Target, a xylanase inhibitor N-terminal domain-containing protein from Mesangiospermae: MVLKLAPLLAVVFLLTGHGSAARCRDNKPRVQQTQVGFGEPPRFVVVVQNSCPMCPAVDVHINCGGFPQSLADPKVVMVIGYDDCVVNGGLPLAPLQKLSFNYTHERFGMSPKSWFLQCE

Starting antibody Fv, numbered sequentially along each chain: VH: QVQLVQSGAEVKKPGASVKVSCKAFGYTFTGYIIHWVRQAPGQGLEWVGWILPRYGATNYAQKFQGRVTMTRDTSISTAYMELSRLRSDDTAVYYCARWNADHGAFDIWGQGTMVTVSS VL: DIQMTQSPSSVSASVGDRVTIACRASESISNVLNWYQQRPGKAPQLLIYAASKLQSGVPSRFSGSGSGTDFTLTINSLQPEDFATYYCQQDYGSPRTFGGGTKLEIK

Predicted structure:
Amino acid sequence: MVLKLAPLLAVVFLLTGHGSAARCRDNKPRVQQTQVGFGEPPRFVVVVQNSCPMCPAVDVHINCGGFPQSLADPKVVMVIGYDDCVVNGGLPLAPLQKLSFNYTHERFGMSPKSWFLQCE
Amino acid sequence: QVQLVQSGAEVKKPGASVKVSCKAFGYTFTGYIIHWVRQAPGQGLEWVGWILPRYGATNYAQKFQGRVTMTRDTSISTAYMELSRLRSDDTAVYYCARWNADHGAFDIWGQGTMVTVSS
Amino acid sequence: DIQMTQSPSSVSASVGDRVTIACRASESISNVLNWYQQRPGKAPQLLIYAASKLQSGVPSRFSGSGSGTDFTLTINSLQPEDFATYYCQQDYGSPRTFGGGTKLEIK
Repeated sequence: MVLKLAPLLAVVFLLTGHGSAARCRDNKPRVQQTQVGFGEPPRFVVVVQNSCPMCPAVDVHINCGGFPQSLADPKVVMVIGYDDCVVNGGLPLAPLQKLSFNYTHERFGMSPKSWFLQCE
Repeated sequence: QVQLVQSGAEVKKPGASVKVSCKAFGYTFTGYIIHWVRQAPGQGLEWVGWILPRYGATNYAQKFQGRVTMTRDTSISTAYMELSRLRSDDTAVYYCARWNADHGAFDIWGQGTMVTVSS
Repeated sequence: DIQMTQSPSSVSASVGDRVTIACRASESISNVLNWYQQRPGKAPQLLIYAASKLQSGVPSRFSGSGSGTDFTLTINSLQPEDFATYYCQQDYGSPRTFGGGTKLEIK
């Protein structure tokens, strides 16, 4: 029985929420947009954060409306269709990692669209 | 000048595969999504799919899923579309087109590649 | 999939005429609708994007309107080079889809 700690560990894992899924169950990426310039046109900063403290988030997409690619560096945010922008080229955001970009234009709506937590 | 130049016409038998190339000139290849659109003789335009050249991600129309593969070689600014298990109704002109994300539209088109599938 | 229905399928007109072409989407696509011109034996060329915005280099006799499901391309004072086939295309969703085309013939 030894060791069986494997069964015990599995039970503790599930019951205590130490598993990646349990710890990050409601950890959708956080998207915050703040106005930082008040001229014409205004200026905004967008911060995208993987809010999971344990697992990388891959293939992170945000709603972005009709955001034009010319307003941002495609390495940080790339427009792939209407209301569909991929962050970091789809590459992993480390646990709690933040990426940001800014733009000068009237406001675009920005919110999390899709992601995958790579908890293995 | 910004342009897309495609490989030449192909004649294939049913069951074969074809690989069409699309070379970009005059702009940063990895900054724009490339779409493929085909047109059967005397018919309208049909969307095949797209490739994101910087990362190689693809999206295919369901009709072609399992038969089409889109790839690219960023070192020579070239996109490829391969269509396998060809049938006579795959006879068409195949276009590549640059998708302009500021407009949401195909702003530059290749000249087209005629693929004829006949027994 | 979003189906695009174009009408008429063909139209005969004379140089100087005004022509309108209709395009209907099976569901709302906002204003995310493009128009292309295809001359015989040539690749399509972008005319109008975002329903009403003229692509650079396109003559002002071309105009587009509409939003939601119903869209129109208008050509004022037809020129000889305008005799071609016209396609609408929705860029709102995947897959991208085209209308069936409208062939504009000289009469």

All structures and binding effects described here were predicted by computation rather than measured.

## Design 1: heavy I33F

Heavy I33F replaced a CDR-H1 isoleucine that rested against target I80. Should the binder carry this replacement, the prediction was that its affinity would fall far below that of the start, which remained the working design. No reliable bound pose emerged. The larger, rigid ring probably did not fit the space beside target I80.

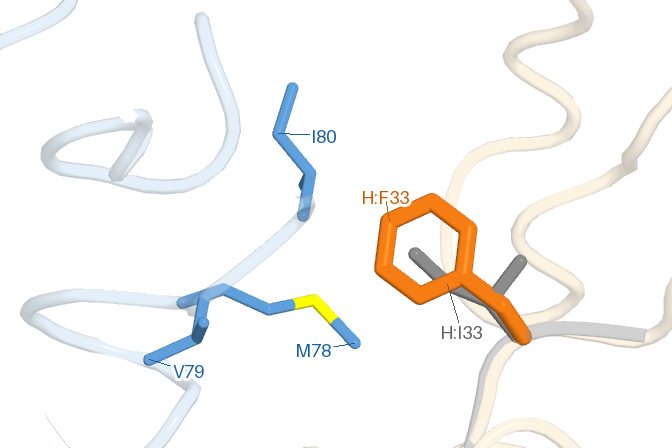
Heavy I33F laid onto the earlier design's pose, with the old side chain in gray, the new one in orange and target M78, V79 and I80 in blue. Only one of the repeated predictions is pictured each time, with dashes for its possible hydrogen bonds; only those that persist from model to model count as bonds in the text.

## Design 2: light Y92G

Light Y92G removed a CDR-L3 ring that lay against target Y82. As a result, much of the predicted affinity was lost. The binder could not be placed on the target with confidence, which suggested that the fit between the two tyrosines mattered. Glycine has no side chain to supply such packing.

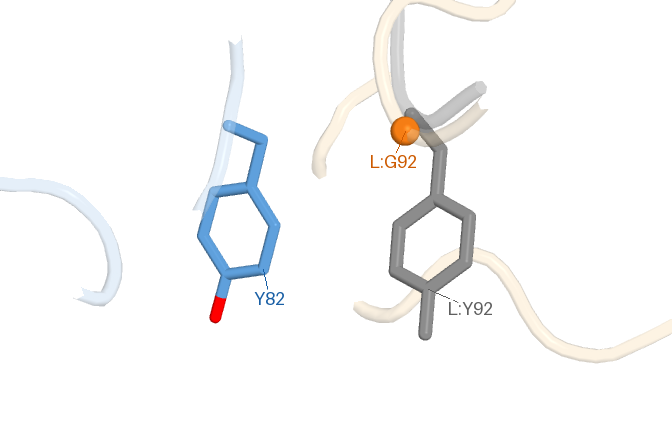
Light Y92G beside target Y82.

## Design 3: light R96M

Light R96M exchanged a CDR-L3 arginine that only grazed target I80 and G81. The binder carrying it underperformed the working design by a wide margin in modelled binding, and its pose was uncertain. So faint a contact did not readily explain the loss. Methionine is also long and flexible, so arginine's charged, hydrogen-bonding tip may have been what counted.

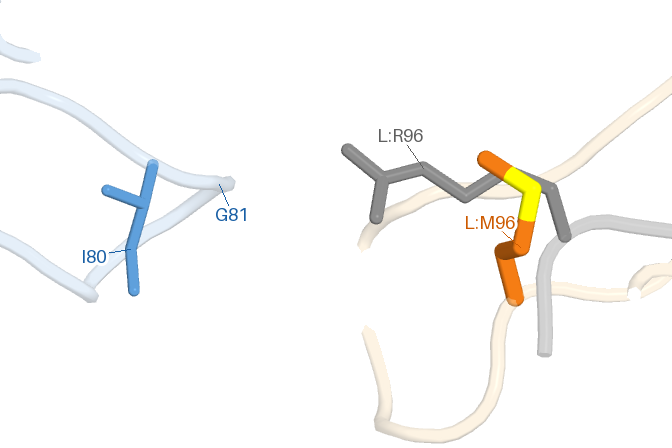
Light R96M near target I80 and G81.

## Design 4: heavy D102Y

Heavy D102Y replaced a CDR-H3 aspartate that sat against target P68 and S70 and hydrogen-bonded to the backbone of Q69 and S70 and the side chain of S70. The variant's predicted engagement with the target faded sharply, and no dependable complex was obtained. A small carboxylate is well suited to accepting hydrogen bonds from a loop backbone, an arrangement that tyrosine probably could not reproduce.

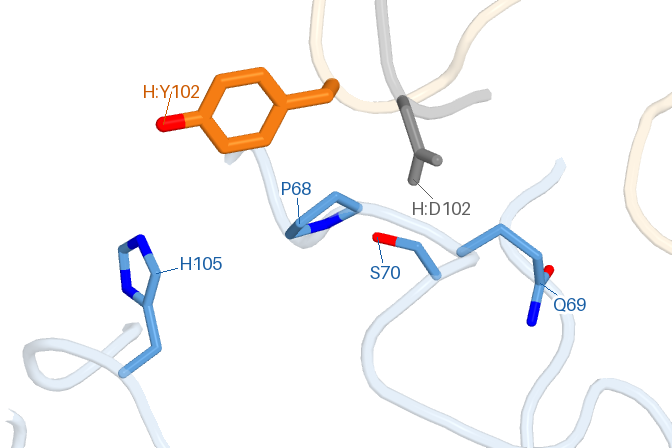
Heavy D102Y with target P68, Q69, S70 and H105.

## Design 5: light G93S

Light G93S added a small polar side chain at a CDR-L3 position with no consistent target contact. Introducing it increased the computed affinity, and the replacement was carried forward into the working design. The serine made no lasting contact either, so the interface did not explain the gain. Being less flexible than glycine, it may have steadied the loop next to light Y92.

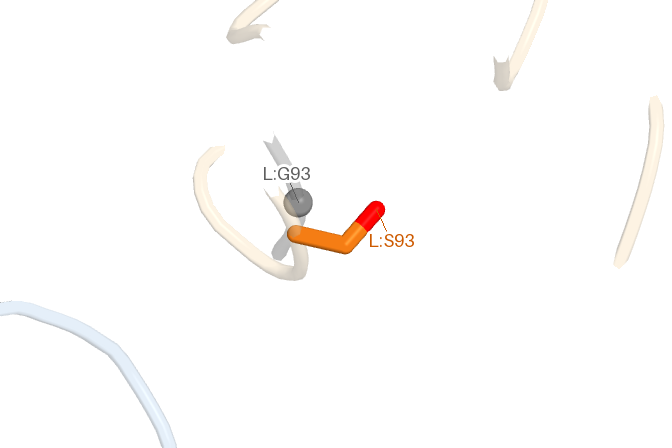
Light G93S, with no target residue close enough to be drawn.

## Design 6: light R96G

Light R96G removed the arginine side chain that brushed target I80 and G81. Should the working design carry this replacement, its affinity was expected to fall steeply. The variant had no well-defined bound pose. With both methionine and glycine faring badly, the position seemed to need something particular to arginine, perhaps its charge or its hydrogen-bond donors.

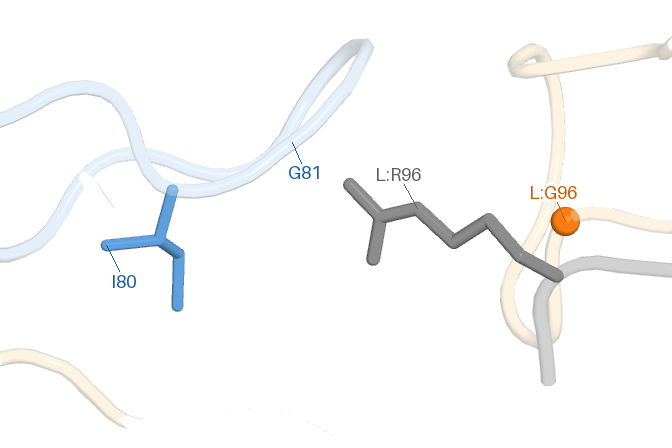
Light R96G near target I80 and G81.

## Design 7: light V32W

Light V32W enlarged a CDR-L1 valine that touched target Y82. As a result, a great deal of modelled affinity was lost relative to the working design, and no binding arrangement could be assigned with confidence. The compact valine shared target Y82 with light Y92, and a bulky indole probably crowded that group.

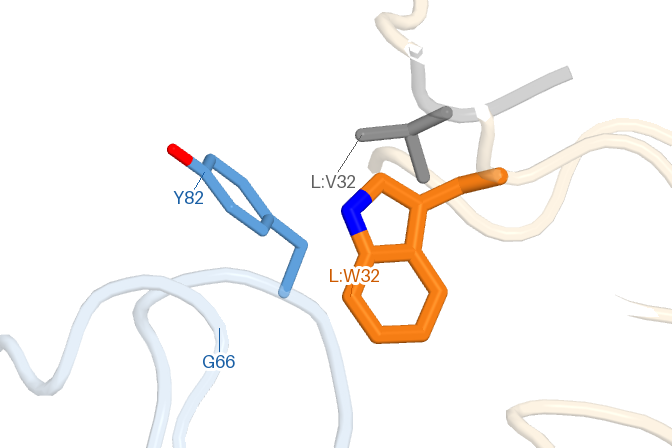
Light V32W with target G66 and Y82.

## Design 8: light Y92W

Light Y92W put a larger aromatic residue in place of the tyrosine lying against target Y82. This binder fell far short of the working design in predicted binding and gave no trustworthy pose. Taken with the glycine variant, the result suggested that the position depended on tyrosine's size, shape or hydroxyl, and that aromatic character alone was not enough.

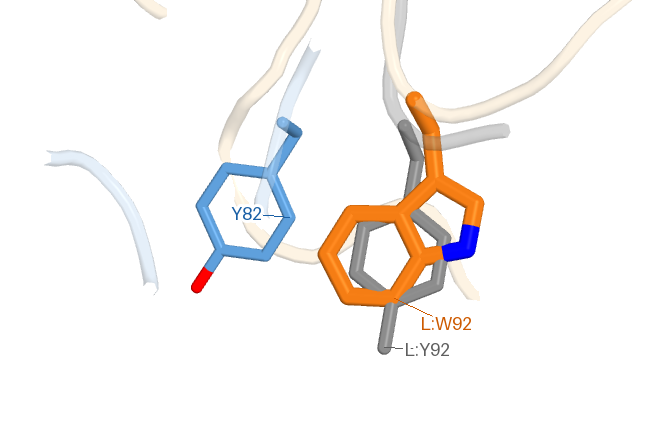
Light Y92W beside target Y82.

## Design 9: heavy R54E

Heavy R54E reversed the charge of a CDR-H2 arginine that sat close to target K75, which is also positive. The variant's computed engagement faded compared with the working design. Although opposite charges might have paired, the glutamate hardly reached the lysine. Its shorter side chain may have been poorly placed for a salt bridge, and any repulsion felt by the arginine was probably mild.

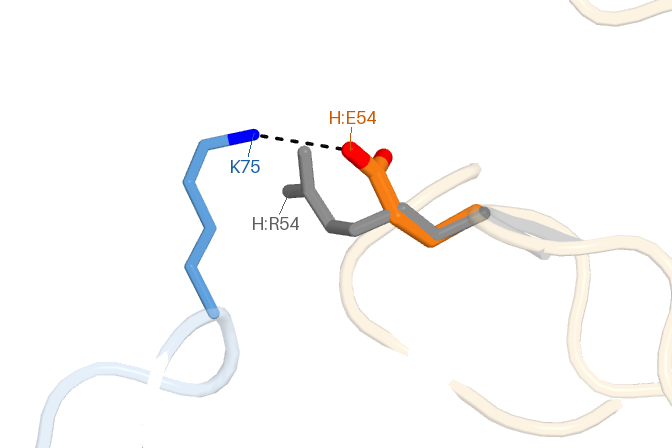
Heavy R54E beside target K75.

## Design 10: light D91G

Light D91G removed a CDR-L3 aspartate that made only glancing contact with target Y82. Introducing it into the working design greatly decreased the predicted affinity and left the pose unresolved. The direct contact was too slight to account for this. The aspartate may have supported the shape of the loop, which glycine would tend to loosen.

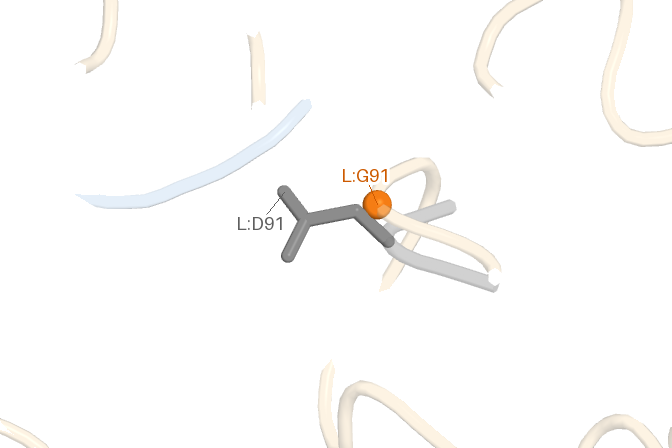
Light D91G laid onto the earlier design's pose, with no target residue near enough to be drawn.

## Design 11: heavy A105S

Heavy A105S added a hydroxyl to a CDR-H3 alanine that had no persistent contact with the target. Should the binder carry it, affinity was predicted to rise, and it joined light G93S in the working design. The serine also formed no stable target contact, leaving the gain unexplained. An indirect effect on the conformation of CDR-H3 was one possibility.

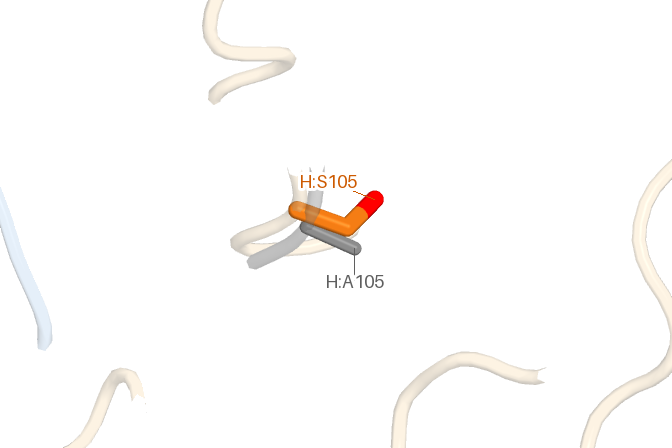
Heavy A105S, with no target residue close enough to be shown.

## Design 12: heavy W99F

Heavy W99F shrank a CDR-H3 aromatic side chain that lay across target V79, I80 and G81. As a result, computed affinity was lost relative to the working design. The phenylalanine still met target I80 and G81 but no longer V79, while heavy Y55 picked up a contact with target N88. The broader indole probably covered this strand better, and the new contact apparently did not compensate.

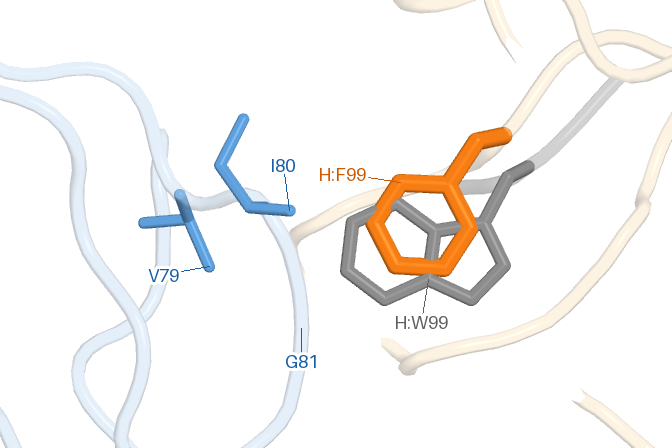
Heavy W99F with target V79, I80 and G81.

## Design 13: heavy D102L

Heavy D102L placed a nonpolar side chain where aspartate had touched target P68 and hydrogen-bonded to Q69 and S70. The binder carrying it badly underperformed the working design in modelled binding, with no convincing pose. Leucine branches like aspartate, but its side chain cannot form hydrogen bonds. Together with the tyrosine variant, this pointed to the carboxylate as the likely requirement.

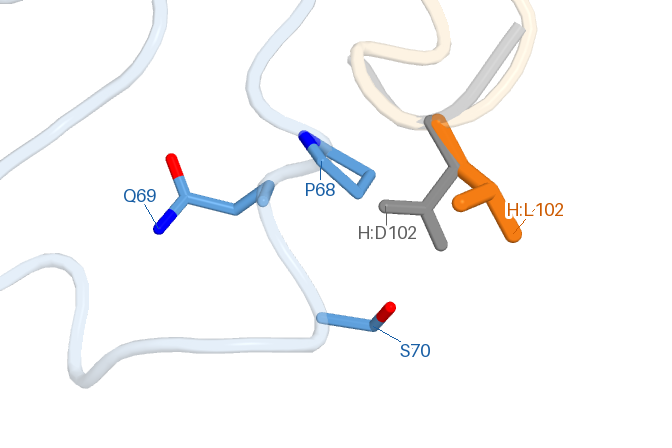
Heavy D102L laid onto the earlier design's pose, with target P68, Q69 and S70.

## Design 14: heavy G104F

Heavy G104F put an aromatic ring at a CDR-H3 glycine that had no regular contact with the target. The variant's predicted engagement intensified greatly, and it became the working design. The ring settled against target G66, V79, G81 and Y82. Elsewhere, heavy A101 gained a backbone-to-backbone hydrogen bond with target Q69, and heavy R54 stopped packing against target K75. The target's glycines probably left a hollow beside V79 and Y82 that the ring could fill, burying nonpolar surface.

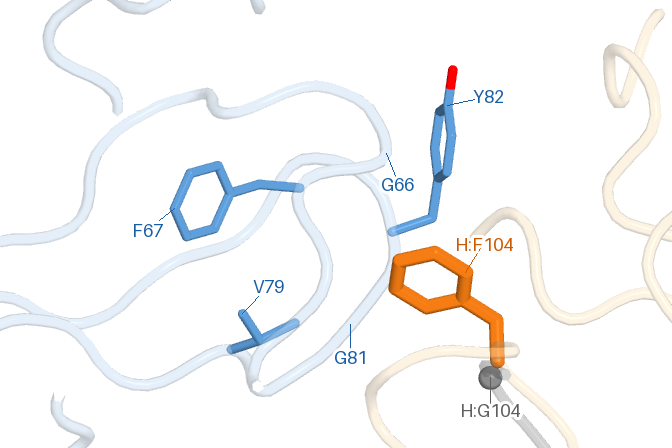
Heavy G104F with target G66, F67, V79, G81 and Y82.

## Overall best design and the target's preferences

The best design carried light G93S + heavy A105S + heavy G104F and was predicted to bind far better than the start.

Its sequence: VH: QVQLVQSGAEVKKPGASVKVSCKAFGYTFTGYIIHWVRQAPGQGLEWVGWILPRYGATNYAQKFQGRVTMTRDTSISTAYMELSRLRSDDTAVYYCARWNADHFSFDIWGQGTMVTVSS VL: DIQMTQSPSSVSASVGDRVTIACRASESISNVLNWYQQRPGKAPQLLIYAASKLQSGVPSRFSGSGSGTDFTLTINSLQPEDFATYYCQQDYSSPRTFGGGTKLEIK

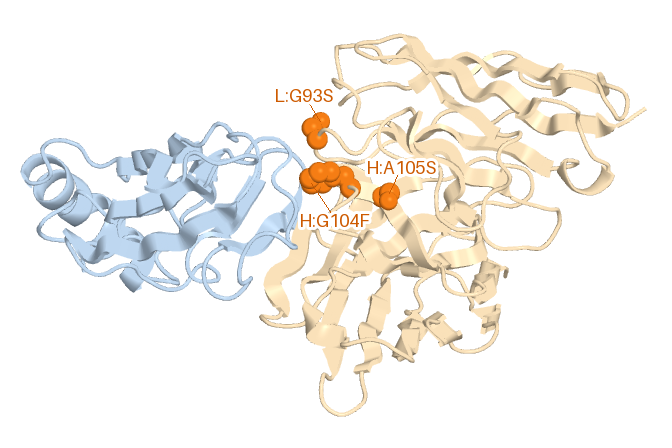
The whole final complex, with the target in pale blue, the binder in pale orange and the side chains of light G93S + heavy A105S + heavy G104F as orange spheres.

The predictions favored close nonpolar packing along the target strand from M78 to G81. Broad aromatic side chains suited heavy W99 and F104, while the aliphatic heavy I33 met target I80 alongside heavy W50. Heavy L52 and Y55 covered target M78, although they, like heavy W50, were never varied. Around target Y82, the preferred partners were a compact valine at light 32, tyrosine at light 92 and the ring of heavy F104.

The favored polar anchor was aspartate at heavy 102, hydrogen-bonded to the target loop at Q69 and S70 and joined there by the backbone of heavy A101. Arginine was preferred at light 96, where it hydrogen-bonded to the backbone of target I80 in the final complex. Serine was favored at light 93 and heavy 105 despite making no steady contact.

The predictions argued against bulky rings at heavy 33 and light 32, tryptophan at light 92, a smaller ring at heavy 99 and loss of the carboxylate at heavy 102. They also disfavored glycine at light 91, 92 or 96, even where the original residue scarcely met the target, and glutamate at heavy 54, despite the positive charge of target K75 nearby.